Target: tail terminator protein, possibly a single domain of it: MNLTTTEIFKLVWDRIRDSLLGQAVPTMYADHYPNNPSGEFIVVGSLSNVIGDSQVATVNVNIYVPDTTPTINKEEQRYPDRNRLNKLSRIAFDSLGHYPIDERWFFDVSDETLISEEGISYSFSNIKVKLKKY

Starting binder: SAEETARRILRPGRKAIRKLERNPNPTIAEAKKVMKFFYKMARKIVNYEIRKQYGKLYARALKILRKAEAQ

The predicted pose of the binder on its target:
């Protein structure tokens, strides 16, 4: 039986909330973050839900961490906090990678990418979570 | 070491799947029991790499279940 985009979103959302990832970063937003966010947060958004002989769905889990702002040559610079992002990405792998949902379905992590966020002094780990059948 | 810990955690699962695979006539109930064990282990295990191995064990048991159901 195929799952809807909203059902898949909720499964990912509930797993994050109940996992070590949600304990590490408890502030979570659906689809987009609010104006002027503060602290660390997670944004969960649907990317695709392809229904064929075997359904494949992808959900974006974006883990946002404020940039570091060291002073270099008397100017503040903006750099990703790579140590923190790496730690949180490892927790995300442990929380979402090859995780069984029920006897038919599991989540896996297919991609991890570090991205600088335009418009705010943040960078994020983009974790692509795939819904797969056994 | 991390490798020794992983082997210790995986040993019961590997023993269970080998016993199931060595059985020439596994029942549906036997296969489901082994699958339930792997499912429970996969939900309990924090480490991704070890959990992935239990996921592979689950898939192996599922193949046996499908054969038993086709009889």
């Amino acid at each position: 039986m195929n799952l809807t985009t909203t059902e898949i979103f909720k499964l990912v959302w509930d797993r994050i909330r109940d996992s070590l990832l949600g304990q590490a970063v408890p502030t979570m937003y659906a689809d987009h973050y609010p104006n002027n966010p503060s602290g660390e947060f997670i944004v969960v958004g649907s990317l695709s839900n392809v229904i064929g002989d075997s359904q494949v769905a992808t959900v974006n889990v974006n883990i946002y961490v404020p940039d570091t702002t060291p002073t270099i040559n008397k100017e503040e610079q903006r750099y990703p906090d790579r140590n923190r992002l790496n730690k949180l990405s490892r927790i995300a792998f442990d929380s979402l990678g090859h995780y069984p949902i029920d006897e038919r379905w599991f989540f896996d992590v297919s991609d991890e990418t570090l991205i600088s966020e335009e418009g705010i002094s943040y960078s994020f780990s983009n974790i692509k979570v795939k819904l797969k059948k056994y | 070491s991390a490798e020794e810990t992983a082997r210790r955690i995986l040993r019961p699962g590997r023993k269970a799947i080998r016993k199931l695979e060595r059985n020439p006539n596994p029942t549906i109930a036997e296969a489901k029991k082994v699958m339930k064990f792997f499912y429970k282990m996969a939900r309990k295990i924090v480490n991704y790499e070890i959990r992935k191995q239990y996921g592979k064990l689950y898939a192996r048991a599922l193949k046996i279940l499908r054969k038993a159901e086709a009889q």

Every structure and binding effect described here comes from prediction rather than measurement.

## Y39Q and R51Q

Q: The binder's Tyr39 rests on target Pro100 and Asp102 and hydrogen-bonds to the Ile101 backbone. Its Arg51 bonds to the backbones of target Asp94, Gly97 and His98. Is predicted binding diminished with Y39Q and R51Q?

A: Yes, greatly, and no reliable complex emerges. Glutamine may lack the reach for arginine's backbone bonds, though either swap could be responsible. The starting binder remains the parent sequence, meaning the best design so far.

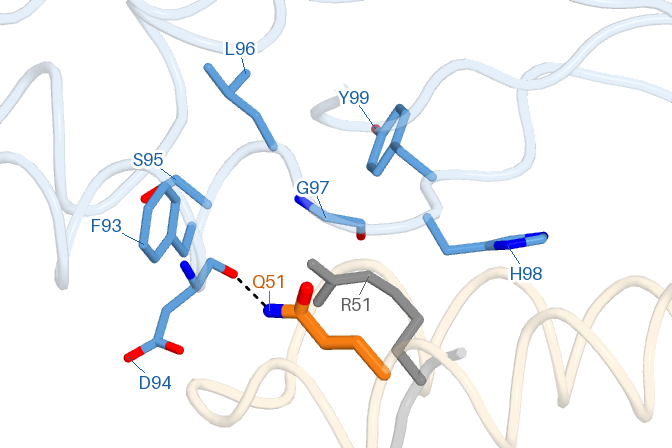
R51Q near target Asp94, Gly97 and His98, with the old side chain gray, the new one orange and target residues blue. Throughout, dashed lines are the polar contacts of just the one model drawn; a bond that most other predictions lack is treated as absent in the text.

## R43Y and L62A

Q: Binder Arg43 lies against target Pro100 and bonds to its backbone, while Leu62 touches target Tyr134. Do R43Y and L62A reduce predicted affinity?

A: Yes, they reduce it. Tyr43 meets target Tyr99 and Pro100 without the hydrogen bond, and Ala62 seems too short to keep any stable contact. Either loss could matter.

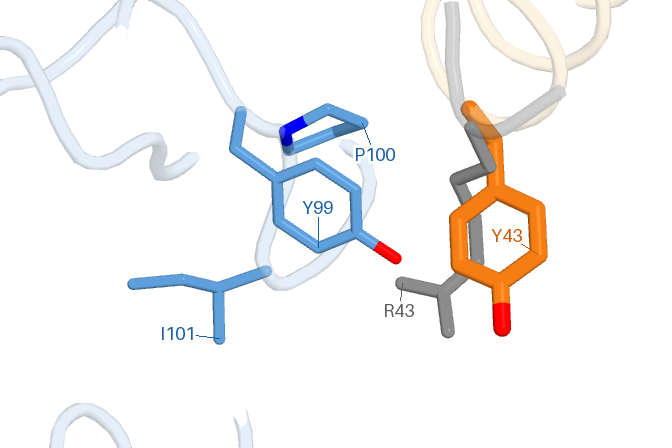
R43Y beside target Tyr99, Pro100 and Ile101.

## Y39F and R51Q

Q: In what direction, if any, would Y39F and R51Q move predicted binding, given that they alter the binder's contacts with target Pro100 to Asp102 and its backbone bonds around Gly97?

A: Sharply downward, with no dependable pose. Keeping a ring at 39 does not rescue the mutant, which casts suspicion on R51Q.

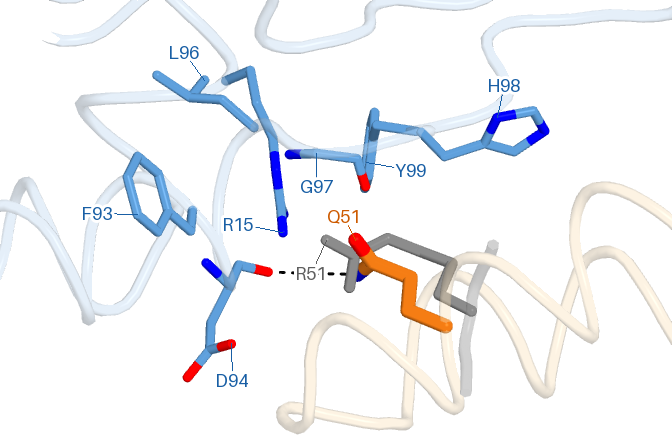
R51Q with target Asp94, Gly97, His98 and Tyr99.

## A42M and N47P

Q: Binder Ala42 touches target Pro100, and Asn47, in a loop, grazes target Asp94. Compared with the parent sequence, do A42M and N47P improve modelled binding?

A: Yes, it improves, and both swaps are carried forward. Met42 reaches target Tyr134 as well as Pro100, and binder Glu49 gains a salt bridge to target Arg90, though it also nears the like-charged Asp94. Methionine may fill spare room, while proline, still hardly in contact, may stiffen the loop.

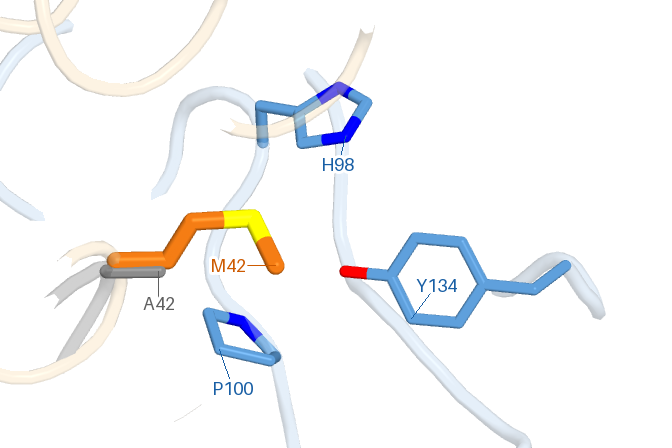
A42M among target His98, Pro100 and Tyr134.

## Y48D and R51L

Q: Binder Tyr48 sits against target Phe93, Gly97 and His98 and hydrogen-bonds to Asp108, while Arg51 holds the nearby target backbone. Gain, loss or no change in predicted binding from Y48D and R51L?

A: A large loss, leaving no trustworthy pose. Leucine's side chain cannot donate hydrogen bonds, and aspartate would bring negative charge toward target Asp108, so both are plausible causes.

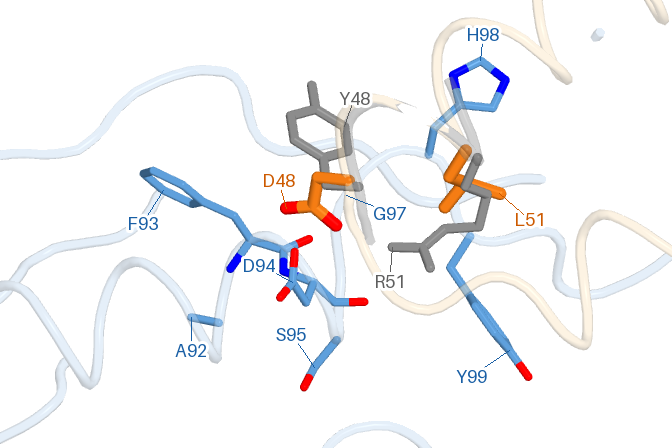
Y48D and R51L laid onto the parent sequence's pose, near target Phe93, Asp94, Gly97 and His98.

## G55Q and Y58N

Q: Binder Gly55 skims target His98, while Tyr58 leans on Tyr134 and bonds to the Glu103 backbone. Is the G55Q, Y58N mutant expected to retain, exceed or fall short of the parent sequence's binding?

A: It falls short. Gln55 reaches target Tyr134, but Asn58 only brushes it and loses the backbone bond. Binder Tyr48 also lets go of target Asp108. The new contact apparently cannot offset these losses.

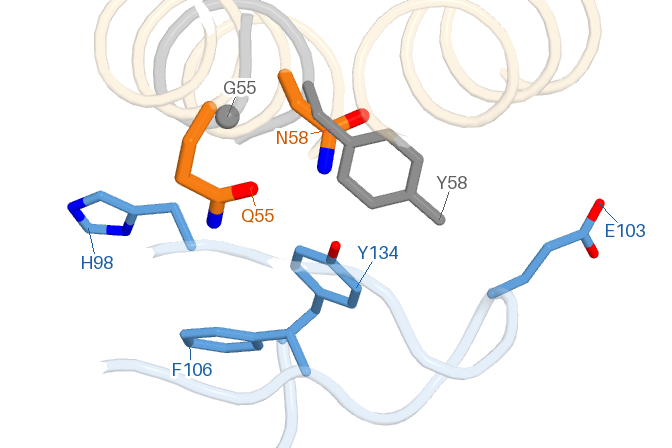
G55Q and Y58N near target His98, Glu103 and Tyr134.

## Y39K and V46R

Q: Binder Tyr39 now spans target Pro100 to Glu103, and Val46 lightly touches Leu20 and Asp94. Is modelled binding diminished with Y39K and V46R?

A: Yes, diminished. Lys39 keeps only target Pro100 and Asp102, while Arg46 settles against Leu20 and Asp94. Binder Arg43 and Arg51 lose their bonds to the target's Pro100 and His98 backbones, which may outweigh adding positive charge near acidic residues.

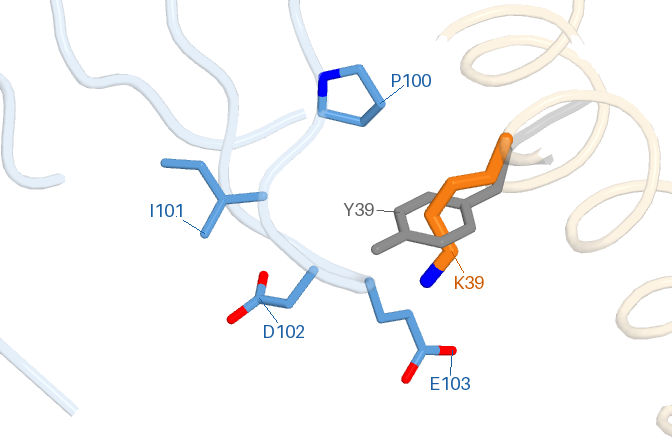
Y39K beside target Pro100, Asp102 and Glu103.

## Y39L

Q: Binder Tyr39 covers target Pro100, Asp102 and Glu103 and bonds to the Ile101 backbone. Does Y39L alone reduce predicted affinity?

A: No, it raises it, and this mutant becomes the parent sequence. Leu39 keeps target Pro100 and Glu103 without the hydrogen bond, and binder Arg43 leaves Pro100. These contacts do not explain the gain, but tyrosine's ring and hydroxyl appear dispensable.

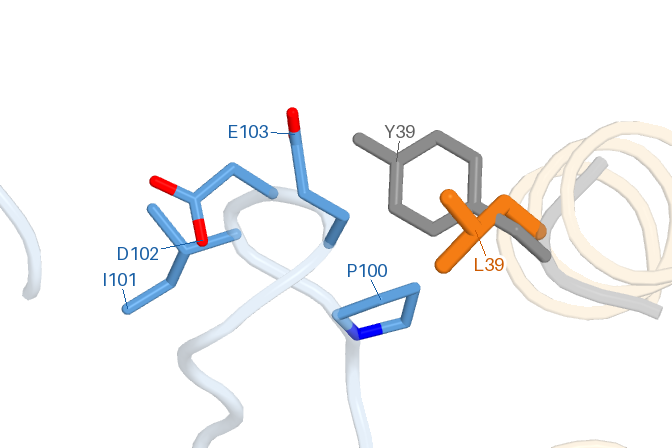
Y39L alongside target Pro100 through Glu103.

## E49W and R51F

Q: Binder Glu49 lies near the like-charged target Asp94, and Arg51 bonds to the backbones of Asp94, Gly97 and His98. Which way, if at all, would E49W and R51F move computed binding?

A: Far downward, with no credible complex. Any relief of charge repulsion is probably outweighed by the added bulk or by phenylalanine's inability to make those bonds.

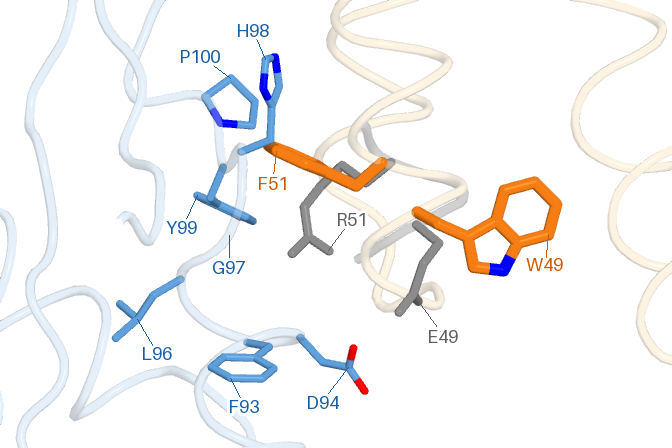
E49W and R51F laid onto the parent sequence's pose, near target Asp94, Gly97 and His98.

## L39E and L62R

Q: Binder Leu39 touches target Pro100 and Glu103, and Leu62 touches Tyr134. Do L39E and L62R improve on the parent sequence's predicted binding?

A: No, it declines. Arg62 adds a bond to the target's Tyr134 backbone, but Glu39 keeps only Pro100. An acid likely sits poorly beside target Asp102 and Glu103, although its effect is not isolated.

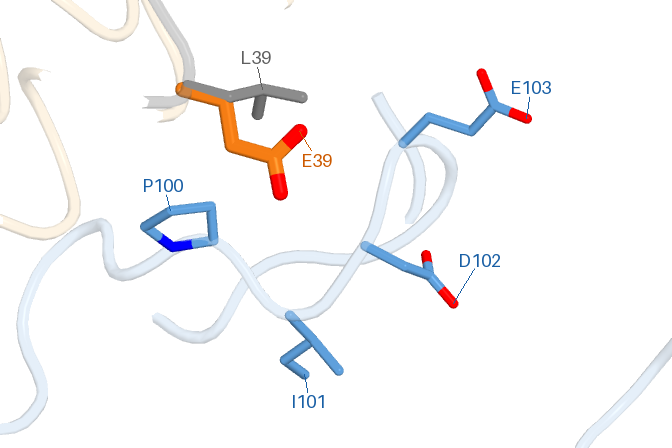
L39E near target Pro100, Asp102 and Glu103.

## V46K and R51H

Q: Binder Val46 rests on target Asp94, whose backbone Arg51 holds along with those of Gly97 and His98. Do the predictions show gain, loss or no change from V46K and R51H?

A: A heavy loss, and the binder finds no convincing placement. Histidine can donate hydrogen bonds but is shorter and usually neutral, so it may be a poor substitute. Lys46 could also contribute.

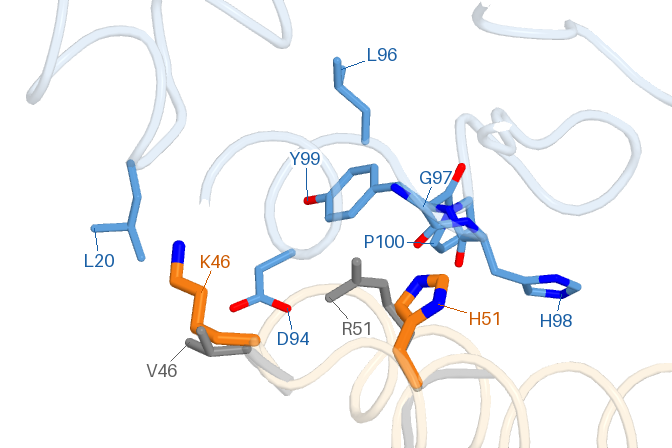
V46K and R51H laid onto the parent sequence's pose, near target Leu20, Asp94 and His98.

## R43I and G55A

Q: Binder Arg43 now lies on target Tyr99 and bonds to the Ile101 backbone, while Gly55 grazes His98. Would the R43I, G55A mutant match, exceed or fall short of the parent sequence's modelled binding?

A: It falls short. Ile43 meets target Pro100 and Ala55 meets His98, but binder Arg51 loses its His98 bond. As with R43Y, giving up a backbone bond at 43 may be costly.

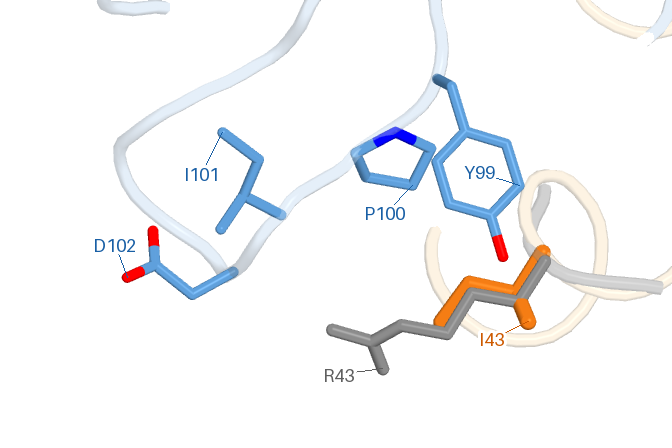
R43I beside target Tyr99, Pro100 and Ile101.

## M42Y

Q: Binder Met42 sits against target Pro100. Is predicted binding diminished in the M42Y mutant?

A: Yes, severely. Tyr42 touches target Pro100 and Tyr134 and hydrogen-bonds to His98 and Tyr134, while binder Leu39 loses target Glu103. The added contacts do not account for the drop; a rigid ring may fit less comfortably than flexible methionine.

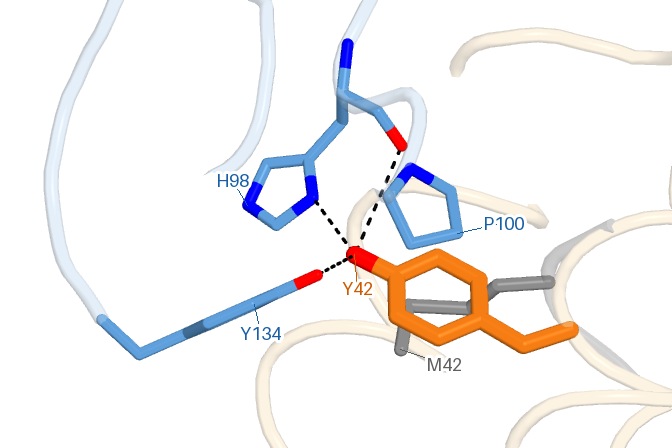
M42Y among target His98, Pro100 and Tyr134.

## L39R and R66E

Q: Binder Leu39 contacts target Pro100 and Glu103, and Arg66 bonds to the Tyr134 backbone. Do L39R and R66E reduce computed affinity?

A: No, they raise it, and both enter the parent sequence. Arg39 keeps leucine's contacts, and Glu66 forms a salt bridge with target Arg104. Binder Met35 and Leu62 gain target Glu103 and Arg104, respectively, though Arg51 loses its His98 bond. Better charge matching is a likely reason, but neither swap is tested alone.

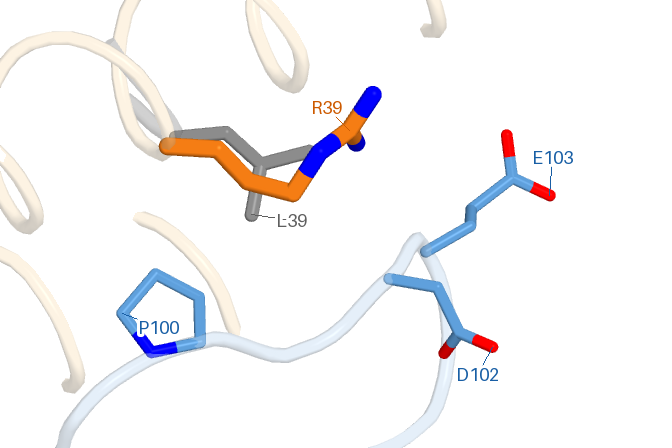
L39R beside target Pro100, Asp102 and Glu103.

## M35Q and L65Y

Q: Binder Met35 leans on target Glu103, and Leu65 skims Glu103 and Arg104. In what direction, if any, would M35Q and L65Y move predicted binding?

A: Downward. Gln35 has no lasting contact, and Tyr65 only brushes target Arg104. Binder Glu69 loses its salt bridge to Arg104 and Arg39 leaves Pro100, suggesting that this edge of the interface loosens.

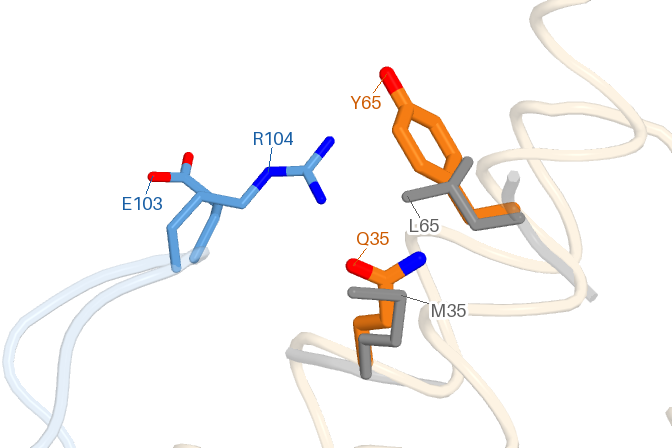
M35Q and L65Y near target Glu103 and Arg104.

## Y58M

Q: Binder Tyr58 touches target Glu103 and Tyr134 and bonds to the Glu103 backbone. Does Y58M improve modelled binding over the parent sequence?

A: No, it declines. Met58 keeps target Tyr134 but loses Glu103 entirely. Asparagine also loses that backbone bond, so tyrosine's reach and hydroxyl probably matter here.

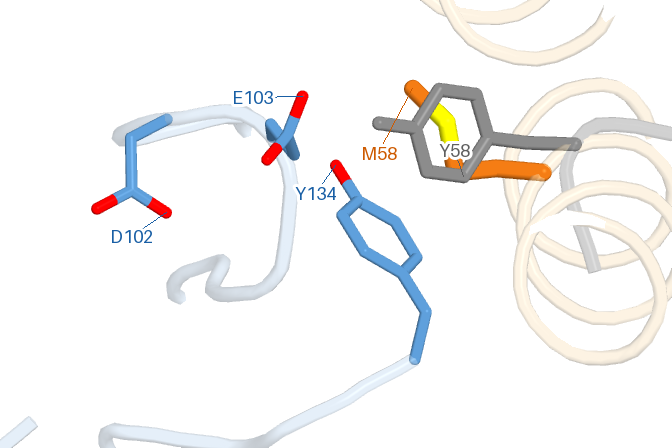
Y58M near target Asp102, Glu103 and Tyr134.

## K32L and Y48E

Q: Binder Lys32 grazes target Glu103, while Tyr48 rests on Phe93 and Gly97 and hydrogen-bonds to Asp108. Predicted gain, loss or no change from K32L and Y48E?

A: Loss. Leu32 remains peripheral. Glu48 keeps target Phe93, Gly97 and its own backbone's bond to Asp94, but it trades the Asp108 bond for a like-charge encounter, the likeliest cause.

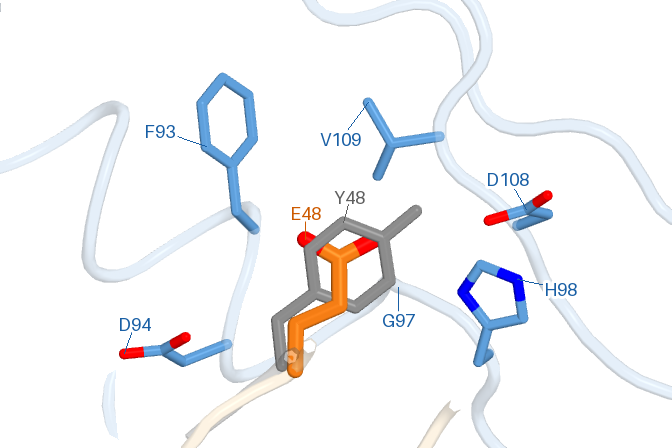
Y48E near target Phe93, Gly97 and Asp108.

## M42N and R51Q

Q: Binder Met42 contacts target Pro100, while Arg51 lies on His98 and bonds to the Asp94 and Gly97 backbones. Is the M42N, R51Q mutant expected to retain, exceed or fall short of the parent sequence's binding?

A: It falls far short, without a reliable pose. Asparagine may cover target Pro100 poorly, but the result echoes every other mutant lacking Arg51.

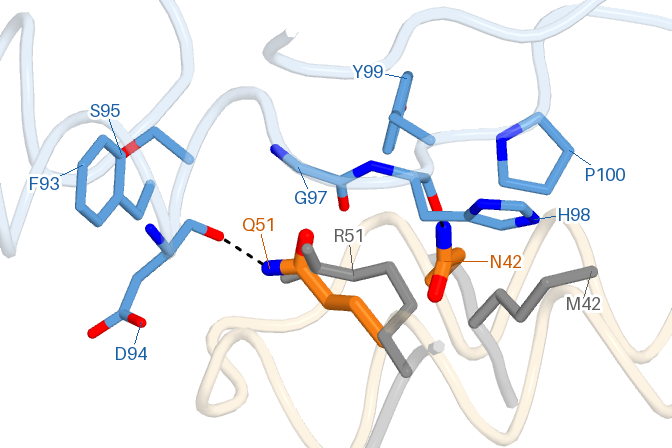
M42N and R51Q near target Asp94, Gly97, His98 and Pro100.

## What the predictions favor

The best design carries Y39R, A42M, N47P and R66E. It has a confidently modelled interface and is predicted to bind far better than the starting binder.

Final binder: SAEETARRILRPGRKAIRKLERNPNPTIAEAKKVMKFFRKMMRKIVPYEIRKQYGKLYARALKILEKAEAQ

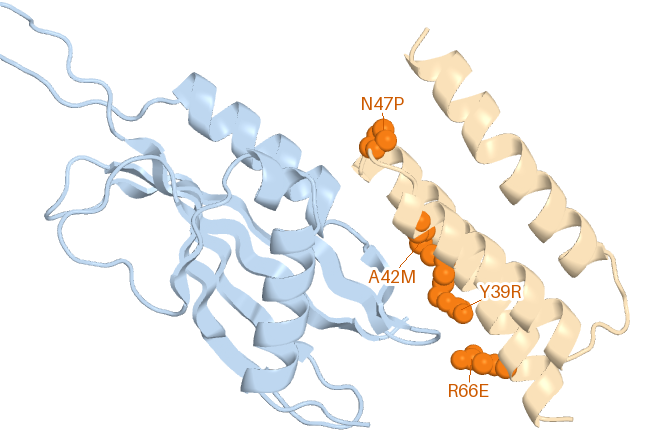
The whole final complex, with the target pale blue, the binder pale orange and side chains that differ from the start as orange spheres.

The predictions favor hydrogen-bond donors that reach the target's exposed backbone: binder Arg51 for Asp94 and Gly97, Arg43 for Ile101, and Tyr58 for Glu103. Arg51 looks most important, since every replacement loses the pose, although each comes with a second swap. Binder Tyr48 suits the patch formed by target Phe93 and Asp108.

Around these, the predictions favor flexible methionine at binder position 42 and leucine or arginine at 39, all against target Pro100. Binder Met35 and Leu62 add contact with target Glu103 and Tyr134, while glutamates at 66 and 69 complement target Arg104. The choices to avoid are tyrosine at 42, the loss of Arg51 or Tyr58 and, more tentatively, acids at 39 or 48, where the target is already negative.